Mutating a minibinder against a Streptomyces phosphoribosyltransferase

The target is a phosphoribosyltransferase from Streptomyces: MTGRVFSGSGPFLMSEPALEASLDALASAVTSQGSVDLIVGIAGGGVWPAAGLAARLGAPVFRVTARHNPSDALRTQATGQVSVHLDAPLADRLGGRILLVDDICGTGATFTAVARALTPRLERGCAMETLAVCTNTGSGQRPNWSAHAVDDWVVFPWEQPPVGIRLVPLPAPEVTST

The starting binder is: MSLYEELKDHIPEDATEGEKLLFVDMVEERMEQIAYYEGLDLDDPDDYEEALEAAFDQVSPQVEYEKKMWEAANA

Predicted complex (target, then binder):
Amino acid sequence: MTGRVFSGSGPFLMSEPALEASLDALASAVTSQGSVDLIVGIAGGGVWPAAGLAARLGAPVFRVTARHNPSDALRTQATGQVSVHLDAPLADRLGGRILLVDDICGTGATFTAVARALTPRLERGCAMETLAVCTNTGSGQRPNWSAHAVDDWVVFPWEQPPVGIRLVPLPAPEVTST
Amino acid sequence: MSLYEELKDHIPEDATEGEKLLFVDMVEERMEQIAYYEGLDLDDPDDYEEALEAAFDQVSPQVEYEKKMWEAANA
């Protein structure tokens, strides 16, 4: 499970224009605190938002793969354990302000795992921040940046909606920071 | 039998191990979403296979599109 909460007020529609508005607002808020030196997109939803932010912020983008670890014996109620795969070469020394990007933050386990995997490569003084377009209202950890708080599945432009289900449009973004 | 074992022969051989594992994870998550919203019981073998087929068909183009976006961003 990616930490999504079902049976809420949705499912919600993140139309392409709504995503663009969210990325505009997020980029403006992020850059108000300085430039970003590297954007890391977390595959499985985060690559599109990461690429959109890279274009807005003028920063390079890199991809990592993260997923929960299945257990053959315990698959049905698998924990929030997440493994990270660096499928493409990443520099051995990362510096400056780094932004980890995902589409939605549930428990925060994915961000924690990615940050842990990248830590050995960080130079001193490197700042690592987390950004999710949406965060789950029931989550225990919040990203540093988000544009929407949701209590149900968000259907992003790269996803297919459920059959026969009416989607609720998301409101205008309201960027929060922590 | 794990979902990975069920799907491994349907994933392109040139996918990295990380990509294969992510794909399986995305299919599993999508199956649960489909079952919830469409009223399927994943303990019922017929509903399980229906959800699996639908999830595979929905996730496959999503993964391909995300890979193309990643490649374009790194060009």

Nothing here was measured in a lab: the structures are computed, and each effect is called from a model's assessment of the interface.

Trial 1. The binder's Q33, in its second helix, rests against F6 and W153 of the target. What does the mutation Q33I do?

Prediction: It is expected to leave affinity about the same, so the starting design remains the running best. I33 keeps the contact with W153 but leaves F6, and the binder's E38 loses a hydrogen bond to the backbone of target V163. A nonpolar side chain may suit this aromatic patch well enough to offset those losses.

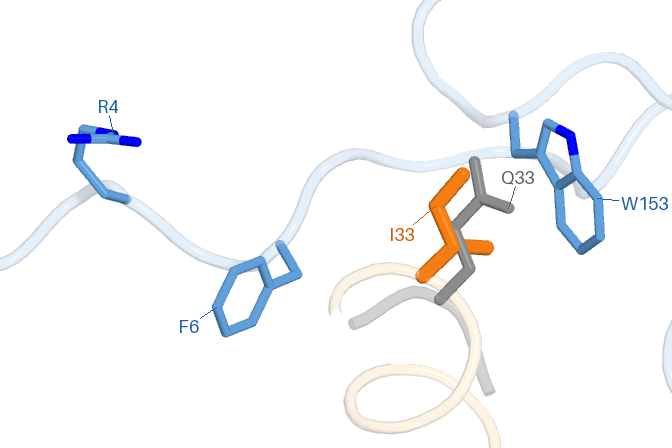
Q33I near target R4, F6 and W153, with the old side chain gray, the new one orange and target residues blue. In every panel, a dashed line is a polar contact in that particular model; the description keeps to bonds found in a majority of the models.

Trial 2. Binder L21 lies against target R67, and binder Q62 against target W158. Binder Y37 nestles among the target's P11, W153 and P162 and hydrogen-bonds to D152. How do L21Y, Y37K and Q62L fare together?

Prediction: Predicted affinity is far lower, and the model cannot place the binder reliably. Lysine lacks the ring that fitted among the prolines and tryptophan, a plausible cause, though the other mutations may share the blame.

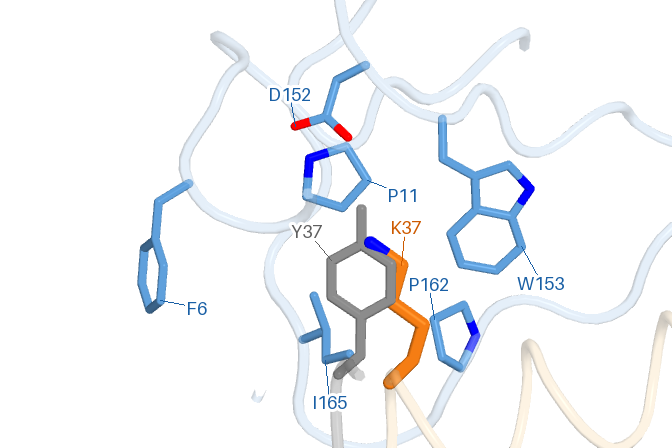
Y37K with target F6, P11, D152, W153, P162 and I165.

Trial 3. W70, in the binder's third helix, leans on target R63. What follows from W70F?

Prediction: The modelled interface improves, and W70F enters the running best. F70 still meets R63 and adds the target's V47, V61 and F62. The smaller ring probably settles into a largely hydrophobic spot that the bulkier indole could not enter.

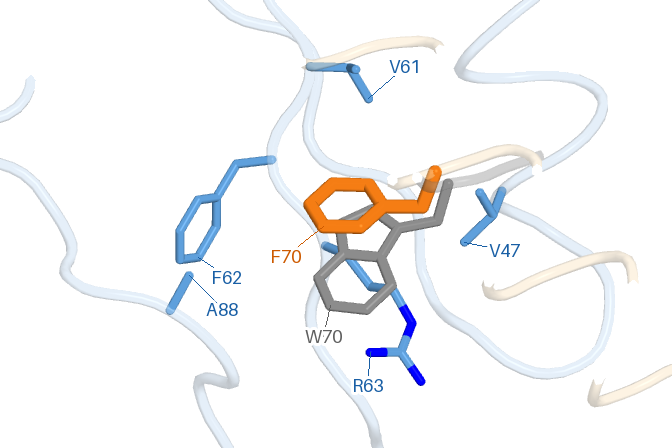
W70F among target V47, V61, F62, R63 and A88.

Trial 4. Along the binder's second helix, G18 only grazes target T65 and H85. L21 and D25 both touch target R67, and L21 also makes a backbone hydrogen bond with it. What happens with G18A, L21E and D25E?

Prediction: The set is expected to enhance affinity, and all three are carried forward. A18 sits against T65 and H85, E21 forms a salt bridge with R67, and the longer E25 reaches target H68, hydrogen-bonding to its side chain and backbone. Elsewhere, binder E32 picks up target L74, while binder L22 loses target G44. Charge pairing, extra reach and alanine's preference for helices could each contribute, but their shares are unknown.

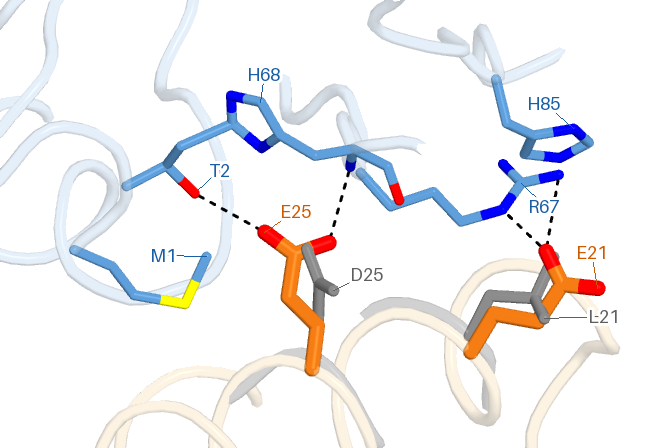
D25E and L21E near target R67, H68 and H85.

Trial 5. Binder A15 is in a loop with no lasting target contact, while E21 pairs with target R67. Binder E38 touches target V163 and hydrogen-bonds to its backbone. What is the effect of A15V, E21D and E38Y?

Prediction: The combination is predicted to be very harmful. Yet D21 keeps the salt bridge, V15 stays clear of the target, and Y38 keeps the hydrogen bond while shifting its packing to target I165. Binder A73 gains target A51, but binder A18 loses target T65, and binder E29 loses target M1 and its salt bridge to R4. These scattered changes suggest a shift in how the binder sits, without identifying which mutation causes it.

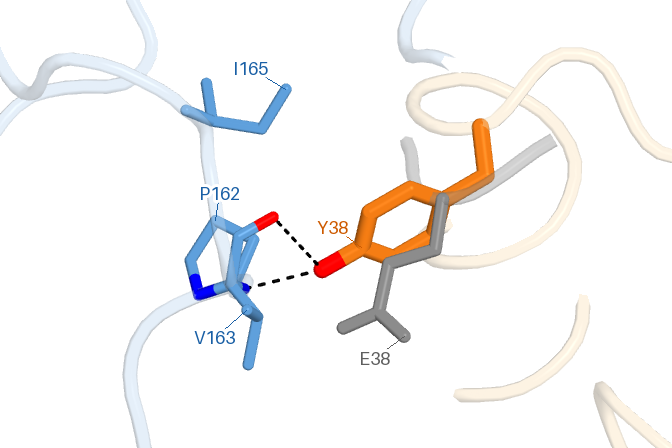
E38Y beside target P162, V163 and I165.

Trial 6. Binder Q33 contacts target F6 and W153, and binder Y36 contacts target S7. Binder E66 tucks against the target's A43, G44, V47 and W48, hydrogen-bonding to the backbone of G44, G45 and V47 and to the W48 side chain. How does the design respond to Q33S, Y36F and E66D?

Prediction: The modelled interface deteriorates sharply, leaving no trustworthy binding mode. Aspartate retains the charge but may be too short to reach the target's glycine-rich loop. The changes at 33 and 36 cannot be ruled out.

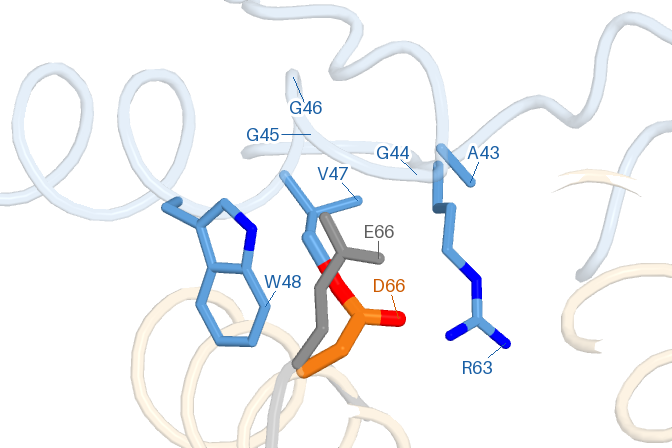
E66D at the target stretch from A43 to W48, with R63.

Trial 7. Binder L22 rests on target A43 and T65, E66 bonds to the glycine-rich loop, and F70 lies on target V47, F62 and R63. What comes of L22A, E66L and F70A?

Prediction: These are expected to reduce affinity greatly, and the binder's position becomes uncertain. The alanines strip away hydrophobic bulk, and a leucine side chain cannot accept hydrogen bonds, so neighbouring supports are probably lost at once.

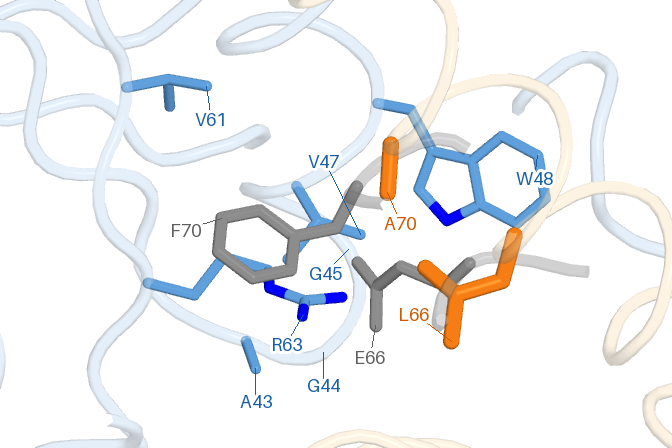
E66L and F70A near target A43, G44, G45, V47, W48, V61 and R63.

Trial 8. Suppose binder L22 stays, and E66L and F70A, at the glycine-rich loop and the patch beside it, are joined by Q33E, where the glutamine meets target F6 and W153. What then?

Prediction: Predicted affinity is again much lower, with no dependable placement. Keeping L22 does not rescue the design. The shared mutations at 66 and 70 are the natural suspects, although a charge beside aromatic rings could add its own cost.

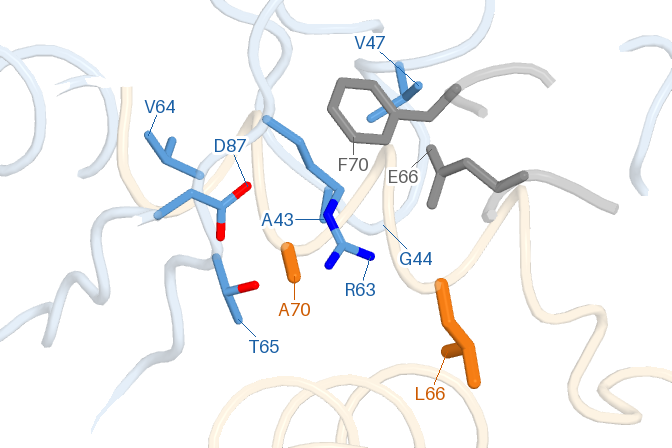
E66L and F70A, laid onto the earlier design's pose, with target A43, G44, V47, R63 and T65.

Trial 9. Binder Y37 sits among target P11, W153 and P162 and bonds to D152, Q62 touches target W158, and E66 holds the glycine-rich loop. What do Y37E, Q62L and E66P do?

Prediction: The model finds no convincing complex, and the trio is predicted to be severely harmful. Glutamate at 37 would bring negative charge close to D152, while proline at 66 removes the carboxylate and may distort the third helix. The part played by Q62L cannot be separated.

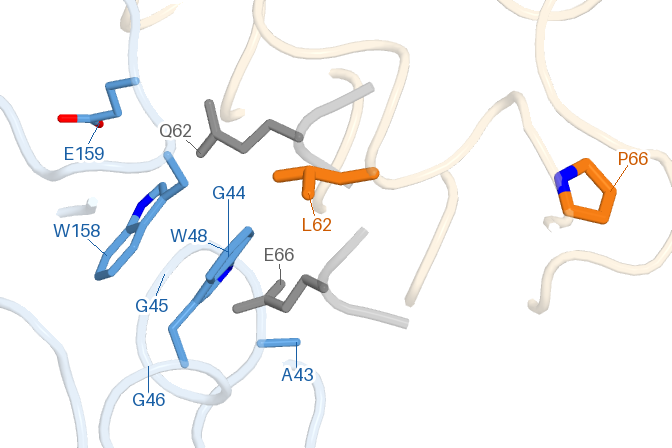
E66P and Q62L, laid onto the earlier design's pose, with target A43, G44, G45, W48 and W158.

Trial 10. Binder L22 contacts target A43 and T65, and binder Q62 contacts target W158. Binder E29 touches target M1 and forms a salt bridge with R4. What is the result of L22F, E29K and Q62F?

Prediction: A large drop in affinity is expected, and the modelled arrangement is too uncertain to read contacts from. Lysine would turn the attraction to R4 into repulsion, and either phenylalanine might crowd its site.

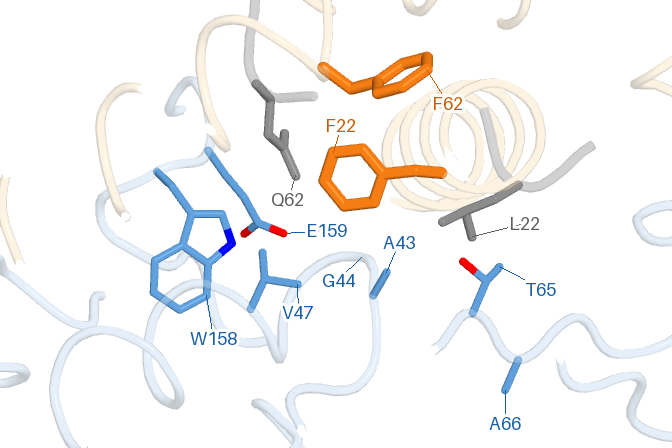
L22F and Q62F with target A43, G44, T65, A66 and W158.

Trial 11. Binder E32 lies against target L74 and R75, binder L42 is in a loop without regular target contact, and E66 bonds to the glycine-rich loop. How do E32Q, L42F and E66L turn out?

Prediction: The modelled interface deteriorates badly, and the binder has no well-defined position. This time E66L appears with F70 intact and with seemingly milder companions, which strengthens the suspicion that position 66 needs its carboxylate.

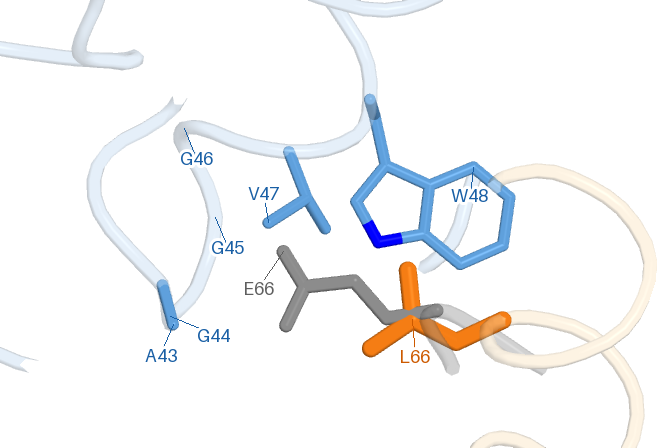
E66L against target A43, G44, G45, G46, V47 and W48.

Trial 12. Binder E32 reaches target L74 and R75, E38 reaches target V163 and its backbone, and L42 makes no consistent contact. What do E32D, E38D and L42F bring?

Prediction: Predicted affinity is plainly lower. D32 lets go of the target, D38 only brushes V163 and loses the hydrogen bond, and F42 finds no partner. Binder E29 and Y36 also lose target M1 and S7, respectively. Both acids keep their charge, so lost reach is a likely explanation, though an effect of L42F remains possible.

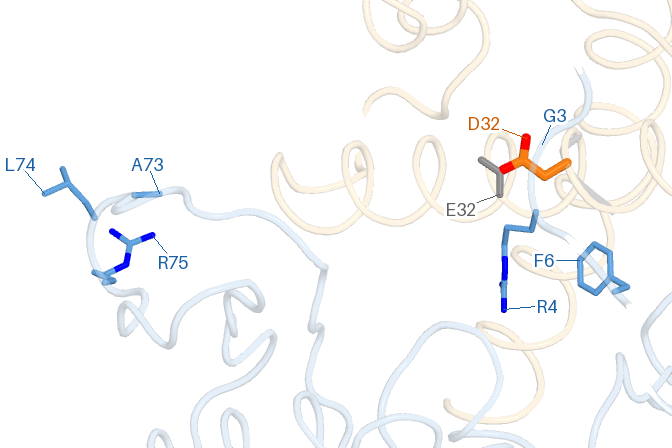
E32D near target R4, F6, A73, L74 and R75.

Trial 13. Binder E66 hydrogen-bonds to the backbone of target G44, G45 and V47 and to the W48 side chain. What does E66Q do alone?

Prediction: This one mutation is expected to reduce affinity steeply. Q66 still touches G44, V47 and W48, but of its hydrogen bonds only that to G44 survives. Binder M26 loses target G44 and binder E29 loses its salt bridge to target R4, while the binder's M31 and Y48 pick up target L74.

Glutamine is nearly the same size as glutamate, which points to chemistry as the cause. Backbone NH groups at the start of a helix, as here, often cradle an anion, and a neutral amide is a poor substitute. A need for a carboxylate at the right distance would also fit the trials containing aspartate, leucine and proline.

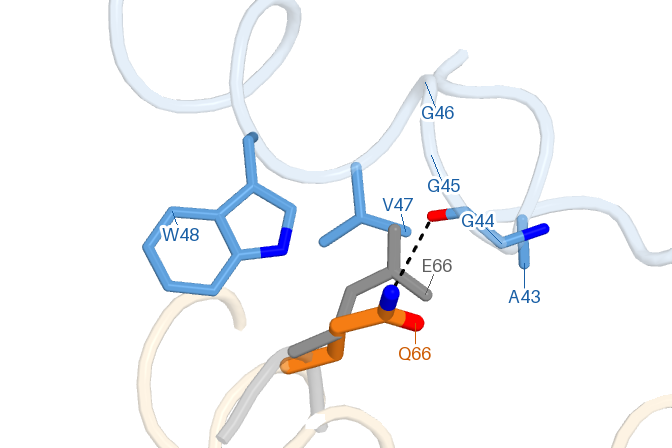
E66Q with target A43, G44, G45, G46, V47 and W48.

Trial 14. Binder E38 lies against target V163 and hydrogen-bonds to its backbone. What is the effect of E38Y by itself?

Prediction: It is predicted to be strongly harmful, enough that it could account for trial 5. Y38 keeps both interactions with V163 and even adds target I165, so its own contacts do not explain the drop. The binder's Y36, Y37 and E66 lose their packing against the target's S7, P162 and W48, respectively, which suggests the large ring disturbs the wider fit.

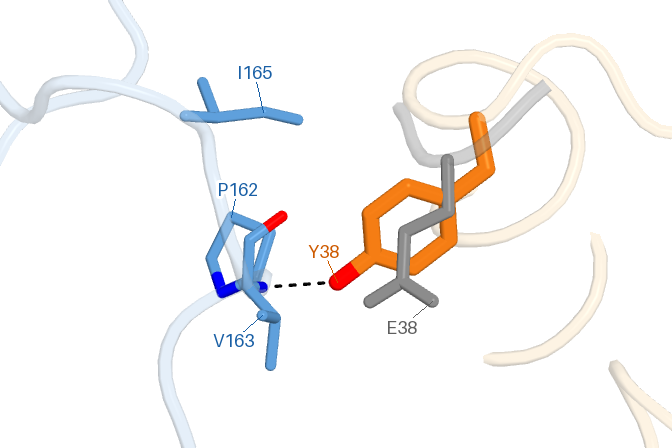
E38Y next to target P162, V163 and I165.

Trial 15. Binder Q33 sits against the rings of target F6 and W153. How does Q33N compare?

Prediction: The modelled interface clearly deteriorates, although N33 touches both rings. Binder Y36 trades target S7 for a hydrogen bond to the F6 backbone, and binder Y37 gains target I165, while binder A18 and E32 lose target T65 and L74, respectively. The contacts offer no clear explanation. Since isoleucine was tolerated in the starting design, asparagine may offer too little nonpolar surface, or suit the helix less well.

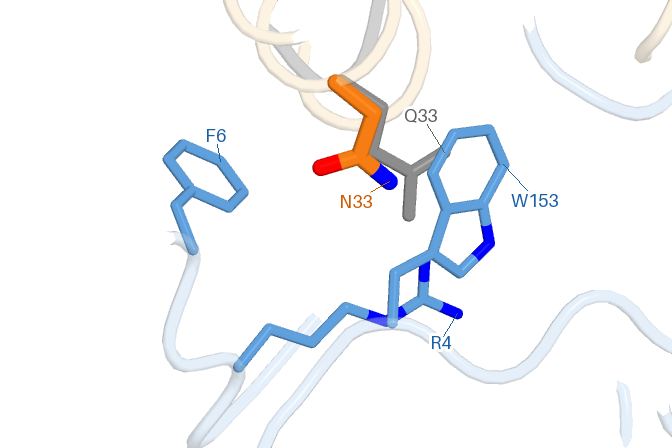
Q33N with target R4, F6 and W153.

Trial 16. Binder E19 forms a salt bridge with target R63, E32 touches target L74 and R75, and L42 has no stable target partner. What follows from E19K, E32P and L42V?

Prediction: Predicted affinity is far lower, and no credible docking emerges. Lysine would face the positive R63, and proline could kink the second helix, which carries much of the interface. Either might suffice, and L42V is not tested separately.

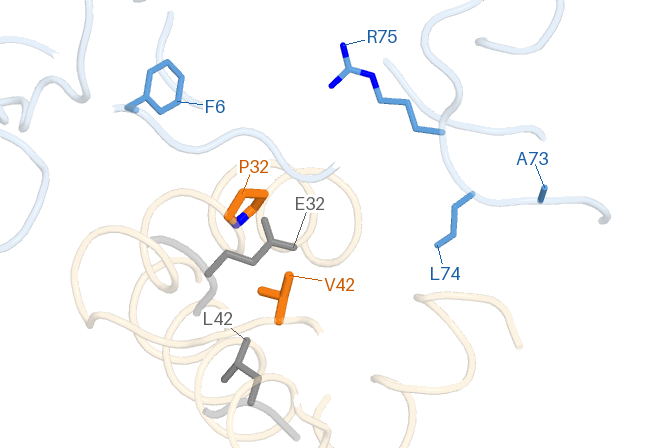
E32P and L42V with target F6, A73, L74 and R75.

Trial 17. Binder Y65 rests against target W48, while binder I34 and K68 have no persistent target contacts. What happens with I34L, Y65Q and K68E?

Prediction: Together they are predicted to be helpful, and all three join the running best. Q65 only skims W48, L34 and E68 stay off the target, and binder E32 and Y36 lose target L74 and S7, respectively. These contacts do not explain the gain. Better packing or charge balance within the binder is possible, but no single mutation can be credited.

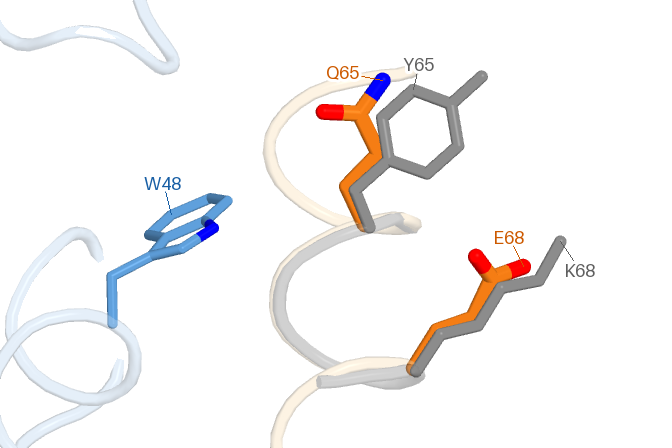
Y65Q and K68E near target W48.

The best design overall carries G18A, L21E, D25E, I34L, Y65Q, K68E and W70F. Its interface is modelled with confidence, and its predicted affinity is far higher than that of the starting binder.

Its sequence is: MSLYEELKDHIPEDATEAEKELFVEMVEERMEQLAYYEGLDLDDPDDYEEALEAAFDQVSPQVEQEKEMFEAANA

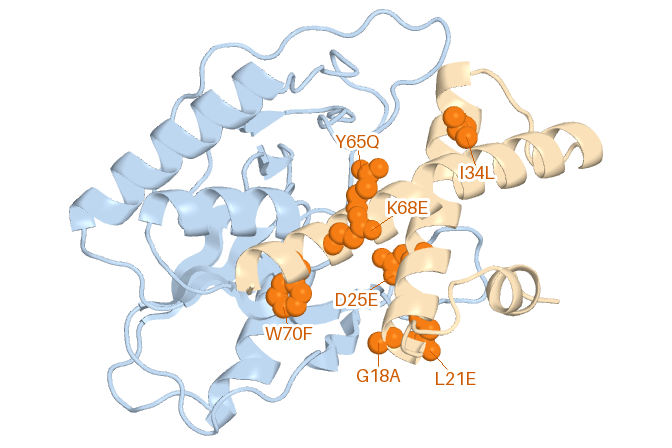
The whole final complex, with the target pale blue, the binder pale orange and side chains that differ from the start as orange spheres.

For this target, the predictions favor above all a glutamate at binder position 66, accepting hydrogen bonds from the backbone of target G44 to V47. Beside it, they prefer phenylalanine to tryptophan at 70, against target V61, F62 and R63. At 38 they favor glutamate reaching the backbone of target V163, and at 33 glutamine against target F6 and W153, with isoleucine tolerated in the starting design.

Other preferences rest on combined mutations and are less certain. They include acids at binder positions 19, 21 and 29 facing target R63, R67 and R4, and a glutamate at 25 long enough to reach target H68. Alanine at 18 and leucine at 22 suit the surface around target T65, and tyrosine at 37 offers a ring to target P11, W153 and P162 and a hydrogen bond to D152. Position 65 does not appear to need an aromatic ring.

The predictions argue most directly against glutamine at 66, tyrosine at 38 and asparagine at 33. More tentatively, they discourage shortening the glutamates at 32, 38 and 66, setting lysines opposite the target's arginines, trimming L22 or F70 to alanine, and putting proline into the binding helices.